Designing a minibinder against sulfopyruvate decarboxylase

How does a small protein grip a surface that mixes greasy side chains, polar backbone groups and charges? Covering nonpolar atoms is generally favorable, but a polar group that loses its water needs a new partner. That is the problem at this largely helical site on sulfopyruvate decarboxylase from the Terrabacteria group.

Target sequence: MTVTEHEQSQPTAELPPYAVAFVDALRQANVTLVGTLPESLLKSVYVGIDRAEDIRLVRVSNEADLPGLVAGAYLGGKRALMITENSGLRQACEPIARLAFAHHVPLVMVVSYRGDFGEPNWWGHNHSQVMGPLLDALRIPYRIVDRIDQLASSVEKAFLHADASQWPVCLVMTGECIEGGVA

Starting binder, 66 residues: GFNDADLAYIEEIKDKYRTYLPSLSDDEIESMVDRVFKRYGKWAINIMKSLSFRTLLALLRAIAGL

This is the structural model for those sequences.
């Protein structure tokens, strides 16, 4: 049994295929800013974005800052998206609802699917139970992304859909896509 | 166009940049803010007026690329 806690300290460490594909999807969609409160399921994605000189990763201390950040990037003429664990939707709910219902701002959101079927951490199970009903209550269309080869088209379609509807959209990155979704 | 209250609010936004994001020069603030409001008009004003200070500041930083 091997401990992998040291991978973050390797400046040239090889990224897993899903992280490489995710960064490639961001580049293909001309995403230049990603806001996040980092979490363990997409850890390698954040490493990949940090290494990309053409994409700025902005870390926040509270998910409630992410909708304003993405909306500001939109007003600044940039494609941006926010990434958080699905539990972060609960924390960001007020600014999402205000930007969507009052102002019809197109926001693209990506969430990791903590508590997906087979989640080994008991404390994560409630995150998946709340996510769907919360997105429905906010009237946010979402797409489940199960496979790496869906990433590029899903990201581009998310921006096209948000723009056409003038409304937020959400992509949900499952454990199937991430290959095991462990903390 | 913008009425007098709109113009006053646009100046208030420029003042927020000067106060809270002082790494930007006055010329950068003027150009950037004028560009946003020229492109989006009153819609941008209405967005900004409705936000909590926390959300507004995050929005202003992202406009500036900060």
């Amino acid at each position: 049994m091997t401990v992998t806690e040291h991978e973050q300290s390797q400046p040239t460490a090889e990224l897993p295929p899903y992280a490489v594909a995710f960064v490639d999807a961001l580049r293909q969609a001309n995403v230049t800013l990603v806001g996040t409160l980092p979490e363990s399921l997409l850890k390698s994605v954040y490493v990949g974005i940090d290494r990309a000189e053409d994409i700025r990763l902005v870390r926040v201390s509270n998910e409630a800052d992410l909708p304003g950040l993405v909306a500001g990037a939109y007003l600044g003429g940039k494609r941006a998206l926010m990434i958080t664990e699905n539990s972060g939707l609960r924390q960001a709910c007020e600014p999402i609802a205000r930007l969507a219902f009052a102002h019809h701002v197109p926001l693209v959101m990506v969430v990791s699917y903590r508590g997906d079927f087979g989640e080994p951490n008991w404390w994560g199970h409630n995150h998946s139970q709340v996510m769907g009903p919360l997105l429905d209550a906010l009237r946010i269309p979402y797409r489940i992304v199960d496979r790496i080869d869906q990433l590029a088209s899903s990201v581009e379609k998310a921006f096209l859909h948000a723009d056409a509807s003038q409304w937020p959209v959400c992509l949900v990155m499952t454990g199937e896509c991430i290959e095991g979704g462990v903390a | 166009g913008f009425n007098d209250a709109d113009l006053a609010y646009i100046e208030e936004i420029k003042d927020k940049y000067r106060t809270y994001l002082p790494s930007l020069s006055d010329d950068e603030i003027e150009s950037m803010v004028d560009r946003v409001f020229k492109r989006y008009g009153k819609w941008a004003i209405n967005i900004m007026k409705s936000l909590s200070f926390r959300t507004l500041l995050a929005l202003l930083r992202a406009i500036a690329g900060l």

None of these binders has been made or assayed, so structures and outcomes alike are computed. Each step makes one change to the current lead, the best design so far, and is judged against it.

Step 1. Does Tyr40His, in the binder's second helix, hurt or help binding? Prediction: It helps. Tyr40 lies against the target's Leu75 and hydrogen-bonds to the backbone of neighboring Tyr74. Histidine keeps the Leu75 contact but bonds to the backbone of Leu75 instead, and the binder's Trp43 now also touches that leucine. The smaller ring may let both binder residues settle around it. His40 is carried forward.

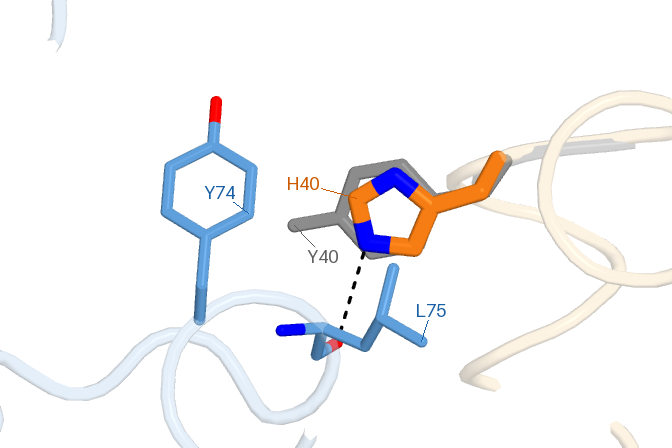
Tyr40His beside target Tyr74 and Leu75, with the old side chain in gray, the new one in orange and target residues in blue. These views use one predicted model apiece and draw its polar contacts as dashes; the description keeps to bonds found in a majority of the models.

Step 2. With Trp43Arg in its third helix, would the binder hold the target more firmly? Prediction: No, less firmly. Tryptophan rests against target Tyr74, Leu75 and Val105 and hydrogen-bonds to the backbone of target His103. Arginine keeps that bond and adds others to target Tyr74 and the His104 backbone, but gives up the packing. Binder Arg54 also loses touch with target Asn62. The new polar links apparently cannot replace a broad ring covering a nonpolar patch. Trp43 stays.

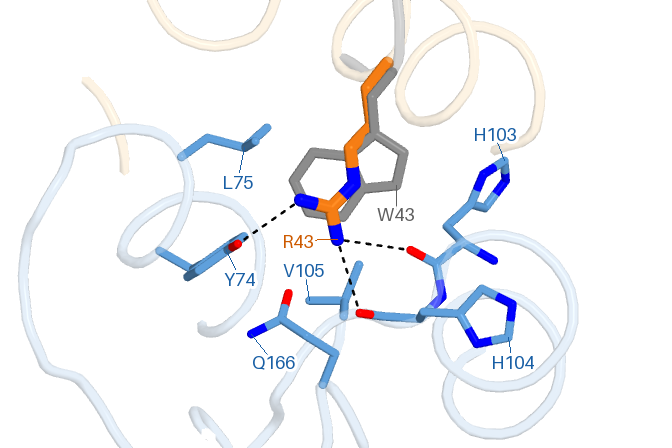
Trp43Arg among target Tyr74, Leu75, His103, His104 and Val105.

Step 3. Is Leu21Phe, in a binder loop, a good or a bad idea for binding? Prediction: A good idea, as computed affinity rises. Neither residue makes steady contact with the target, so the interface does not explain the gain. The larger ring might support the binder's own fold, but that is conjecture. Phe21 joins His40 in the current lead.

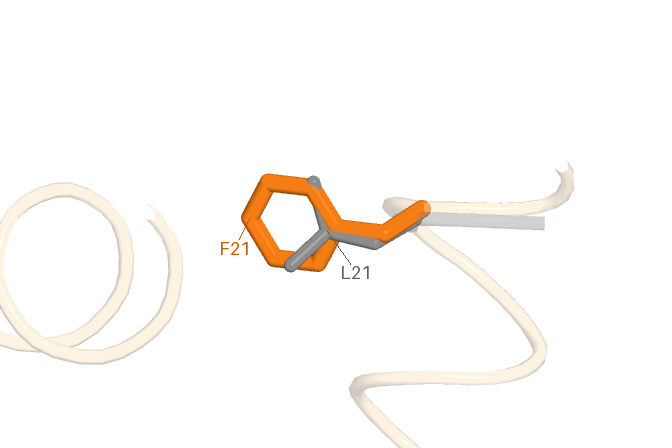
Leu21Phe, with no target residue near enough to be drawn.

Step 4. Is Thr55His, in the fourth helix, likely to make the binder stickier? Prediction: No, binding is likely unchanged. Threonine only grazes target Ala64, Gly68 and Pro95, whereas histidine presses against Ala64 and Pro95 and hydrogen-bonds to the Ala64 backbone. Binder Arg54 gains a hydrogen bond to target Ser61, and the binder's Ile63 backbone gains one to target Lys78. However, binder Leu51 parts from target Leu99, and binder Ala58 from target Asp65 and Gly68. Gains and losses seem to cancel, and Thr55 stays.

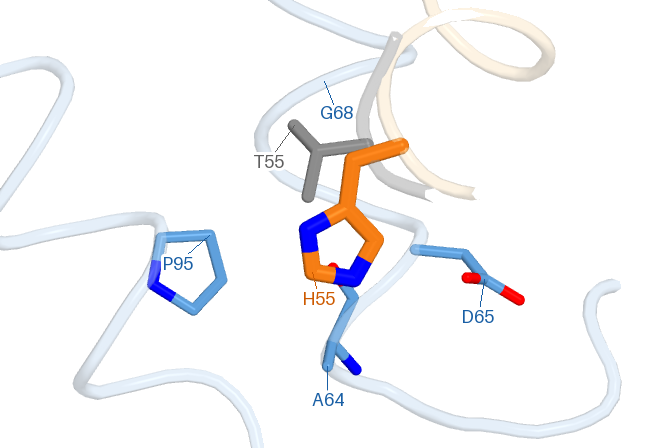
Thr55His near target Ala64, Asp65, Gly68 and Pro95.

Step 5. Is Arg54Ser, in the same binder helix, bad news for binding? Prediction: No, it is neutral news. Arginine lies along target Asn62 and Asp65 and forms a salt bridge with the aspartate. Serine offers just a hydrogen bond to Asp65, and binder Ala58 loses contact with target Asp65 and Gly68. The salt bridge may be worth little once the cost of taking its charges out of water is paid. The current lead keeps Arg54.

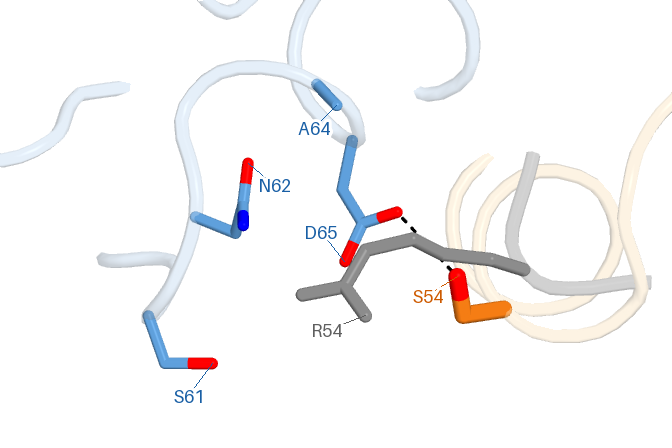
Arg54Ser near target Ser61, Asn62, Ala64 and Asp65.

Step 6. Does Leu51Gln, in the loop before the binder's fourth helix, hurt or help binding? Prediction: Neither. Leucine makes a nonpolar contact with target Leu99, while the more polar glutamine only brushes target Arg98, Leu99 and His103. This suggests that the meeting of the two leucines contributes little. Leu51 is retained.

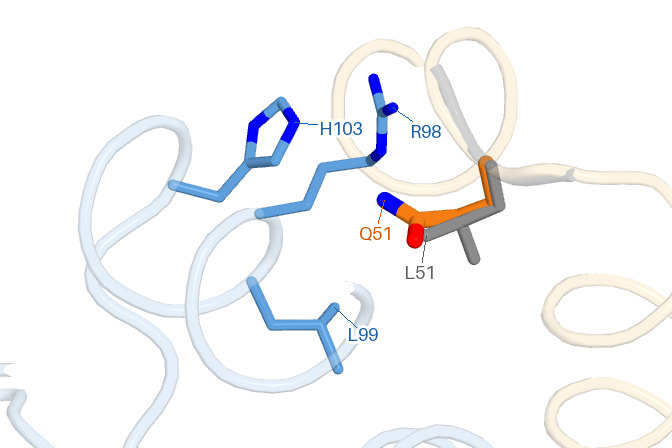
Leu51Gln beside target Arg98, Leu99 and His103.

Step 7. With Ala62Val in its fourth helix, would the binder hold on more firmly? Prediction: No, far less firmly. Valine touches the same target residues as alanine, namely Leu69, Gly72 and Ala73, and binder Ser50 even gains packing against target His103. The contacts alone do not account for so large a loss. Crowding is a plausible cause: a branched side chain may wedge apart helices that otherwise lie close, and valine also suits a helix less well than alanine. The change is dropped.

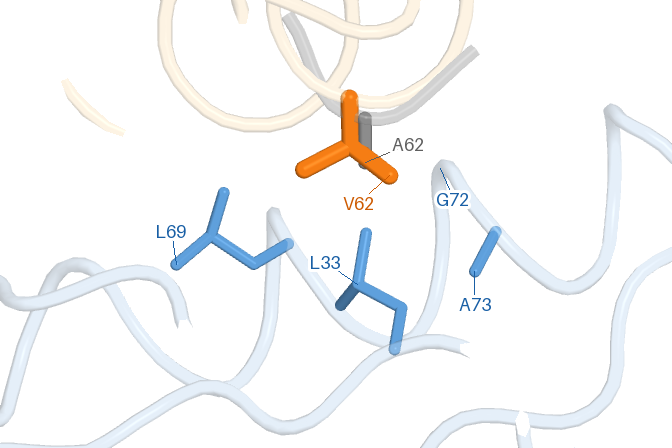
Ala62Val facing target Leu33, Leu69, Gly72 and Ala73.

Step 8. Is Ala62Gly, at the same binder position, a good or a bad idea for binding? Prediction: A very good idea, as modelled affinity rises sharply. Alanine's packing against target Leu69, Gly72 and Ala73 gives way to a backbone-to-backbone hydrogen bond with Ala73. Binder Ile63 forms a similar bond with target Gly72, and binder Arg61 reaches target Leu69. Farther off, binder Leu51 trades target Leu99 for Arg98, and binder Ile47 leaves target Val105. Glycine usually destabilizes a helix, but here losing the methyl group seems to let the backbones meet, which also fits the valine result. Gly62 enters the current lead.

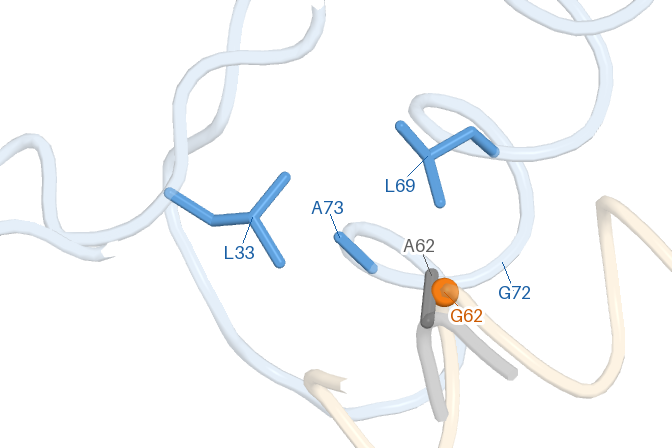
Ala62Gly facing target Leu33, Leu69, Gly72 and Ala73.

Step 9. Is His40Arg, in the second helix, likely to make the binder stickier? Prediction: No, binding is likely about the same. Arginine preserves histidine's packing and backbone hydrogen bond at target Leu75 and extends both kinds of contact to target Tyr74. Meanwhile, the backbone bond between binder Ile63 and target Gly72 disappears. Histidine and arginine both bond to the Leu75 backbone, as tyrosine does not, so that may be the useful feature. His40 stays.

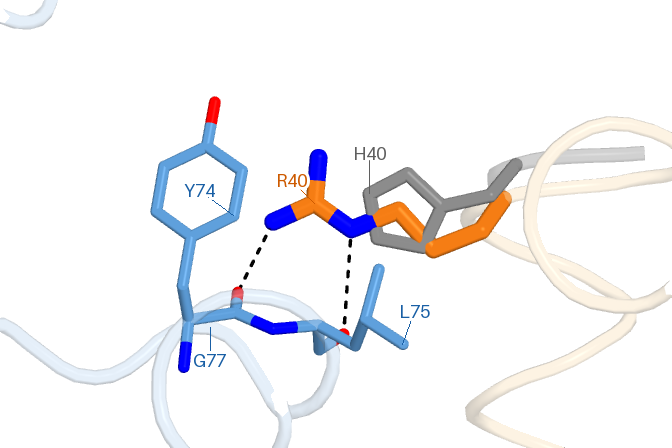
His40Arg beside target Tyr74, Leu75 and Gly77.

Step 10. Is Gly65Gln, in the binder's tail, bad news for binding? Prediction: No, it makes little difference. Glycine's backbone hydrogen-bonds to target Arg56. Glutamine instead bonds to target Thr32 and leans on target Leu33 and Lys78. A chain end can often rearrange cheaply, and these arrangements appear to be worth about the same. Gly65 is kept.

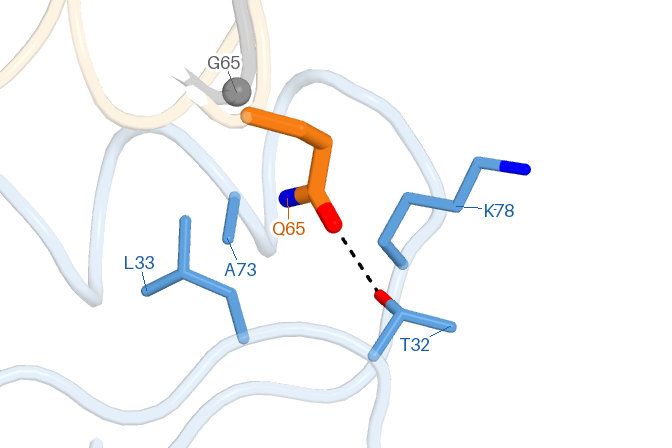
Gly65Gln among target Thr32, Leu33, Ala73 and Lys78.

Step 11. Now that the binder carries Gly62, does Arg54Ser hurt or help binding? Prediction: Neither. The salt bridge to target Asp65 and the packing against it and Asn62 are lost again, and this time serine scarcely reaches the aspartate. A neutral result even without a replacement hydrogen bond strengthens the inference that this charge pair is dispensable. Arg54 remains.

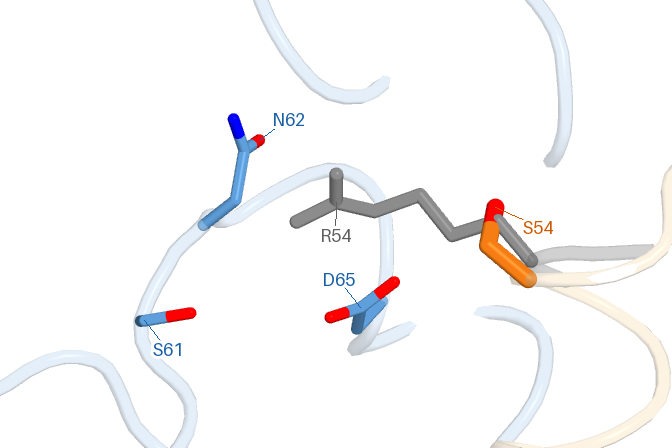
Arg54Ser near target Ser61, Asn62 and Asp65.

Step 12. With Arg39Lys in its second helix, would the binder grip more firmly? Prediction: No, about as firmly as before. Both side chains are long and positively charged, and both merely skim target Gly77. A conservative swap at the rim probably leaves the interface much as it is. The current lead keeps Arg39.

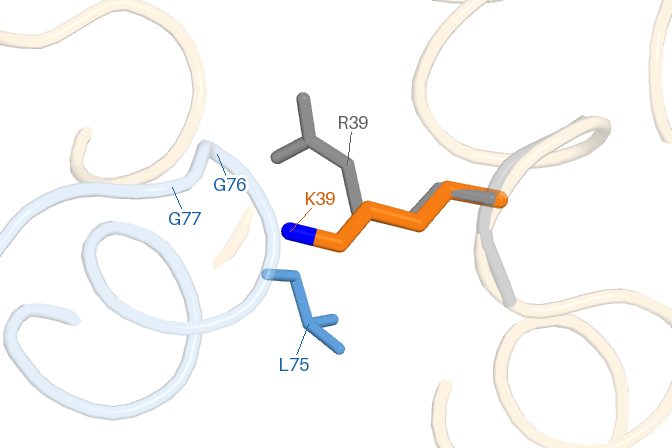
Arg39Lys near target Leu75, Gly76 and Gly77.

Step 13. Is Ile63Leu, in the binder's fourth helix, a good or a bad idea? Prediction: Neither, really, as computed binding holds steady. Both isomers sit against target Gly72. With leucine, the backbone bonds from binder positions 62 and 63 to target Ala73 and Gly72 are lost, while binder Leu51 regains target Leu99. That contact may compensate, or the benefit of Gly62 may owe more to relieved crowding than to those particular bonds. Ile63 stays.

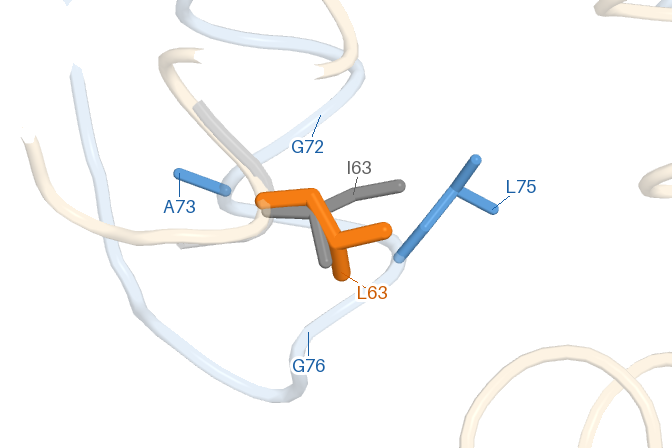
Ile63Leu beside target Gly72, Ala73, Leu75 and Gly76.

Step 14. Is Asn46Lys, in the third helix, likely to make the binder stickier? Prediction: No, binding is likely unchanged. Asparagine and lysine each make only glancing contact with target His103, so the added charge seems to find no partner. Asn46 is retained.

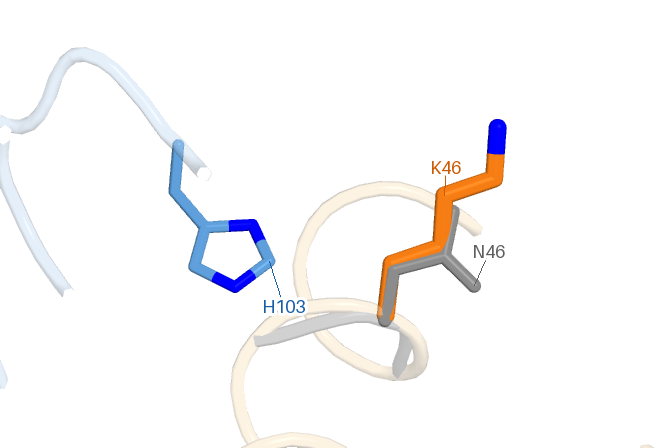
Asn46Lys near target His103.

Step 15. Is Ser50Ile, in the same binder helix, bad news for binding? Prediction: Yes, modelled binding suffers. Serine hydrogen-bonds to target His103 and, through its backbone, to target Arg98. Isoleucine keeps the backbone bond and nestles against both residues, but loses the bond to His103. Elsewhere, the binder's Asn46 backbone bonds to that histidine, and binder Ile47 and Leu51 regain target Val105 and Leu99, respectively. Since these additions do not rescue the design, a small hydroxyl side chain probably suits this polar spot better than hydrocarbon bulk. Ser50 stays.

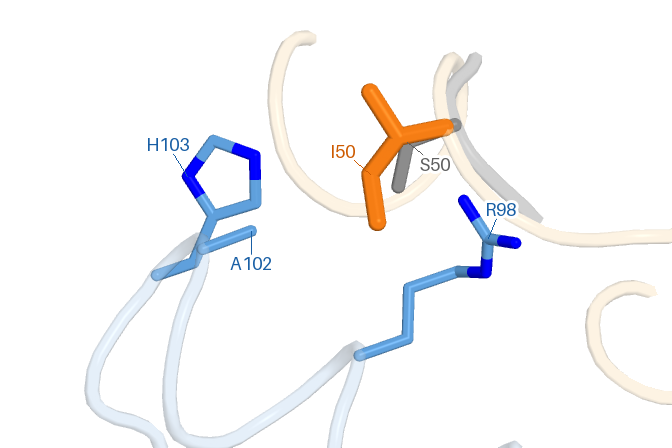
Ser50Ile beside target Arg98, Ala102 and His103.

The best design overall is the lead from step 8. It combines Leu21Phe, Tyr40His and Ala62Gly, is predicted to bind far better than the start, and has a confidently modelled interface.

Final sequence: GFNDADLAYIEEIKDKYRTYFPSLSDDEIESMVDRVFKRHGKWAINIMKSLSFRTLLALLRGIAGL

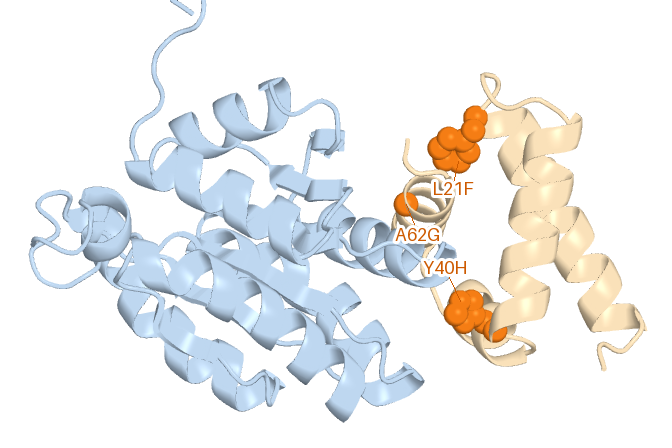
The final complex, with the target in pale blue, the binder in pale orange and the side chains that differ from the start as orange spheres.

What does this target want from a binder? Above all, the predictions favor a helix lying close against target Gly72 and Ala73, with glycine at binder position 62 and isoleucine or leucine at 63. They also favor tryptophan at binder position 43 to cover target Tyr74, Leu75 and Val105, histidine or arginine at 40 to bond with the target's Leu75 backbone, and serine at 50 to bond with target His103. Phenylalanine at binder position 21 is predicted to help without steady target contact. Binder Ile47, Ala58 and Leu59 add packing, though no step tests them, while positions 39, 46, 51, 54, 55 and 65 tolerate the substitutions tried.

The predictions argue against bulk at binder position 62, arginine in place of the aromatic ring at 43, and a branched hydrocarbon at 50. Each of these adds some contacts yet lowers expected binding, so a side chain is best judged by how its size and polarity suit its surroundings.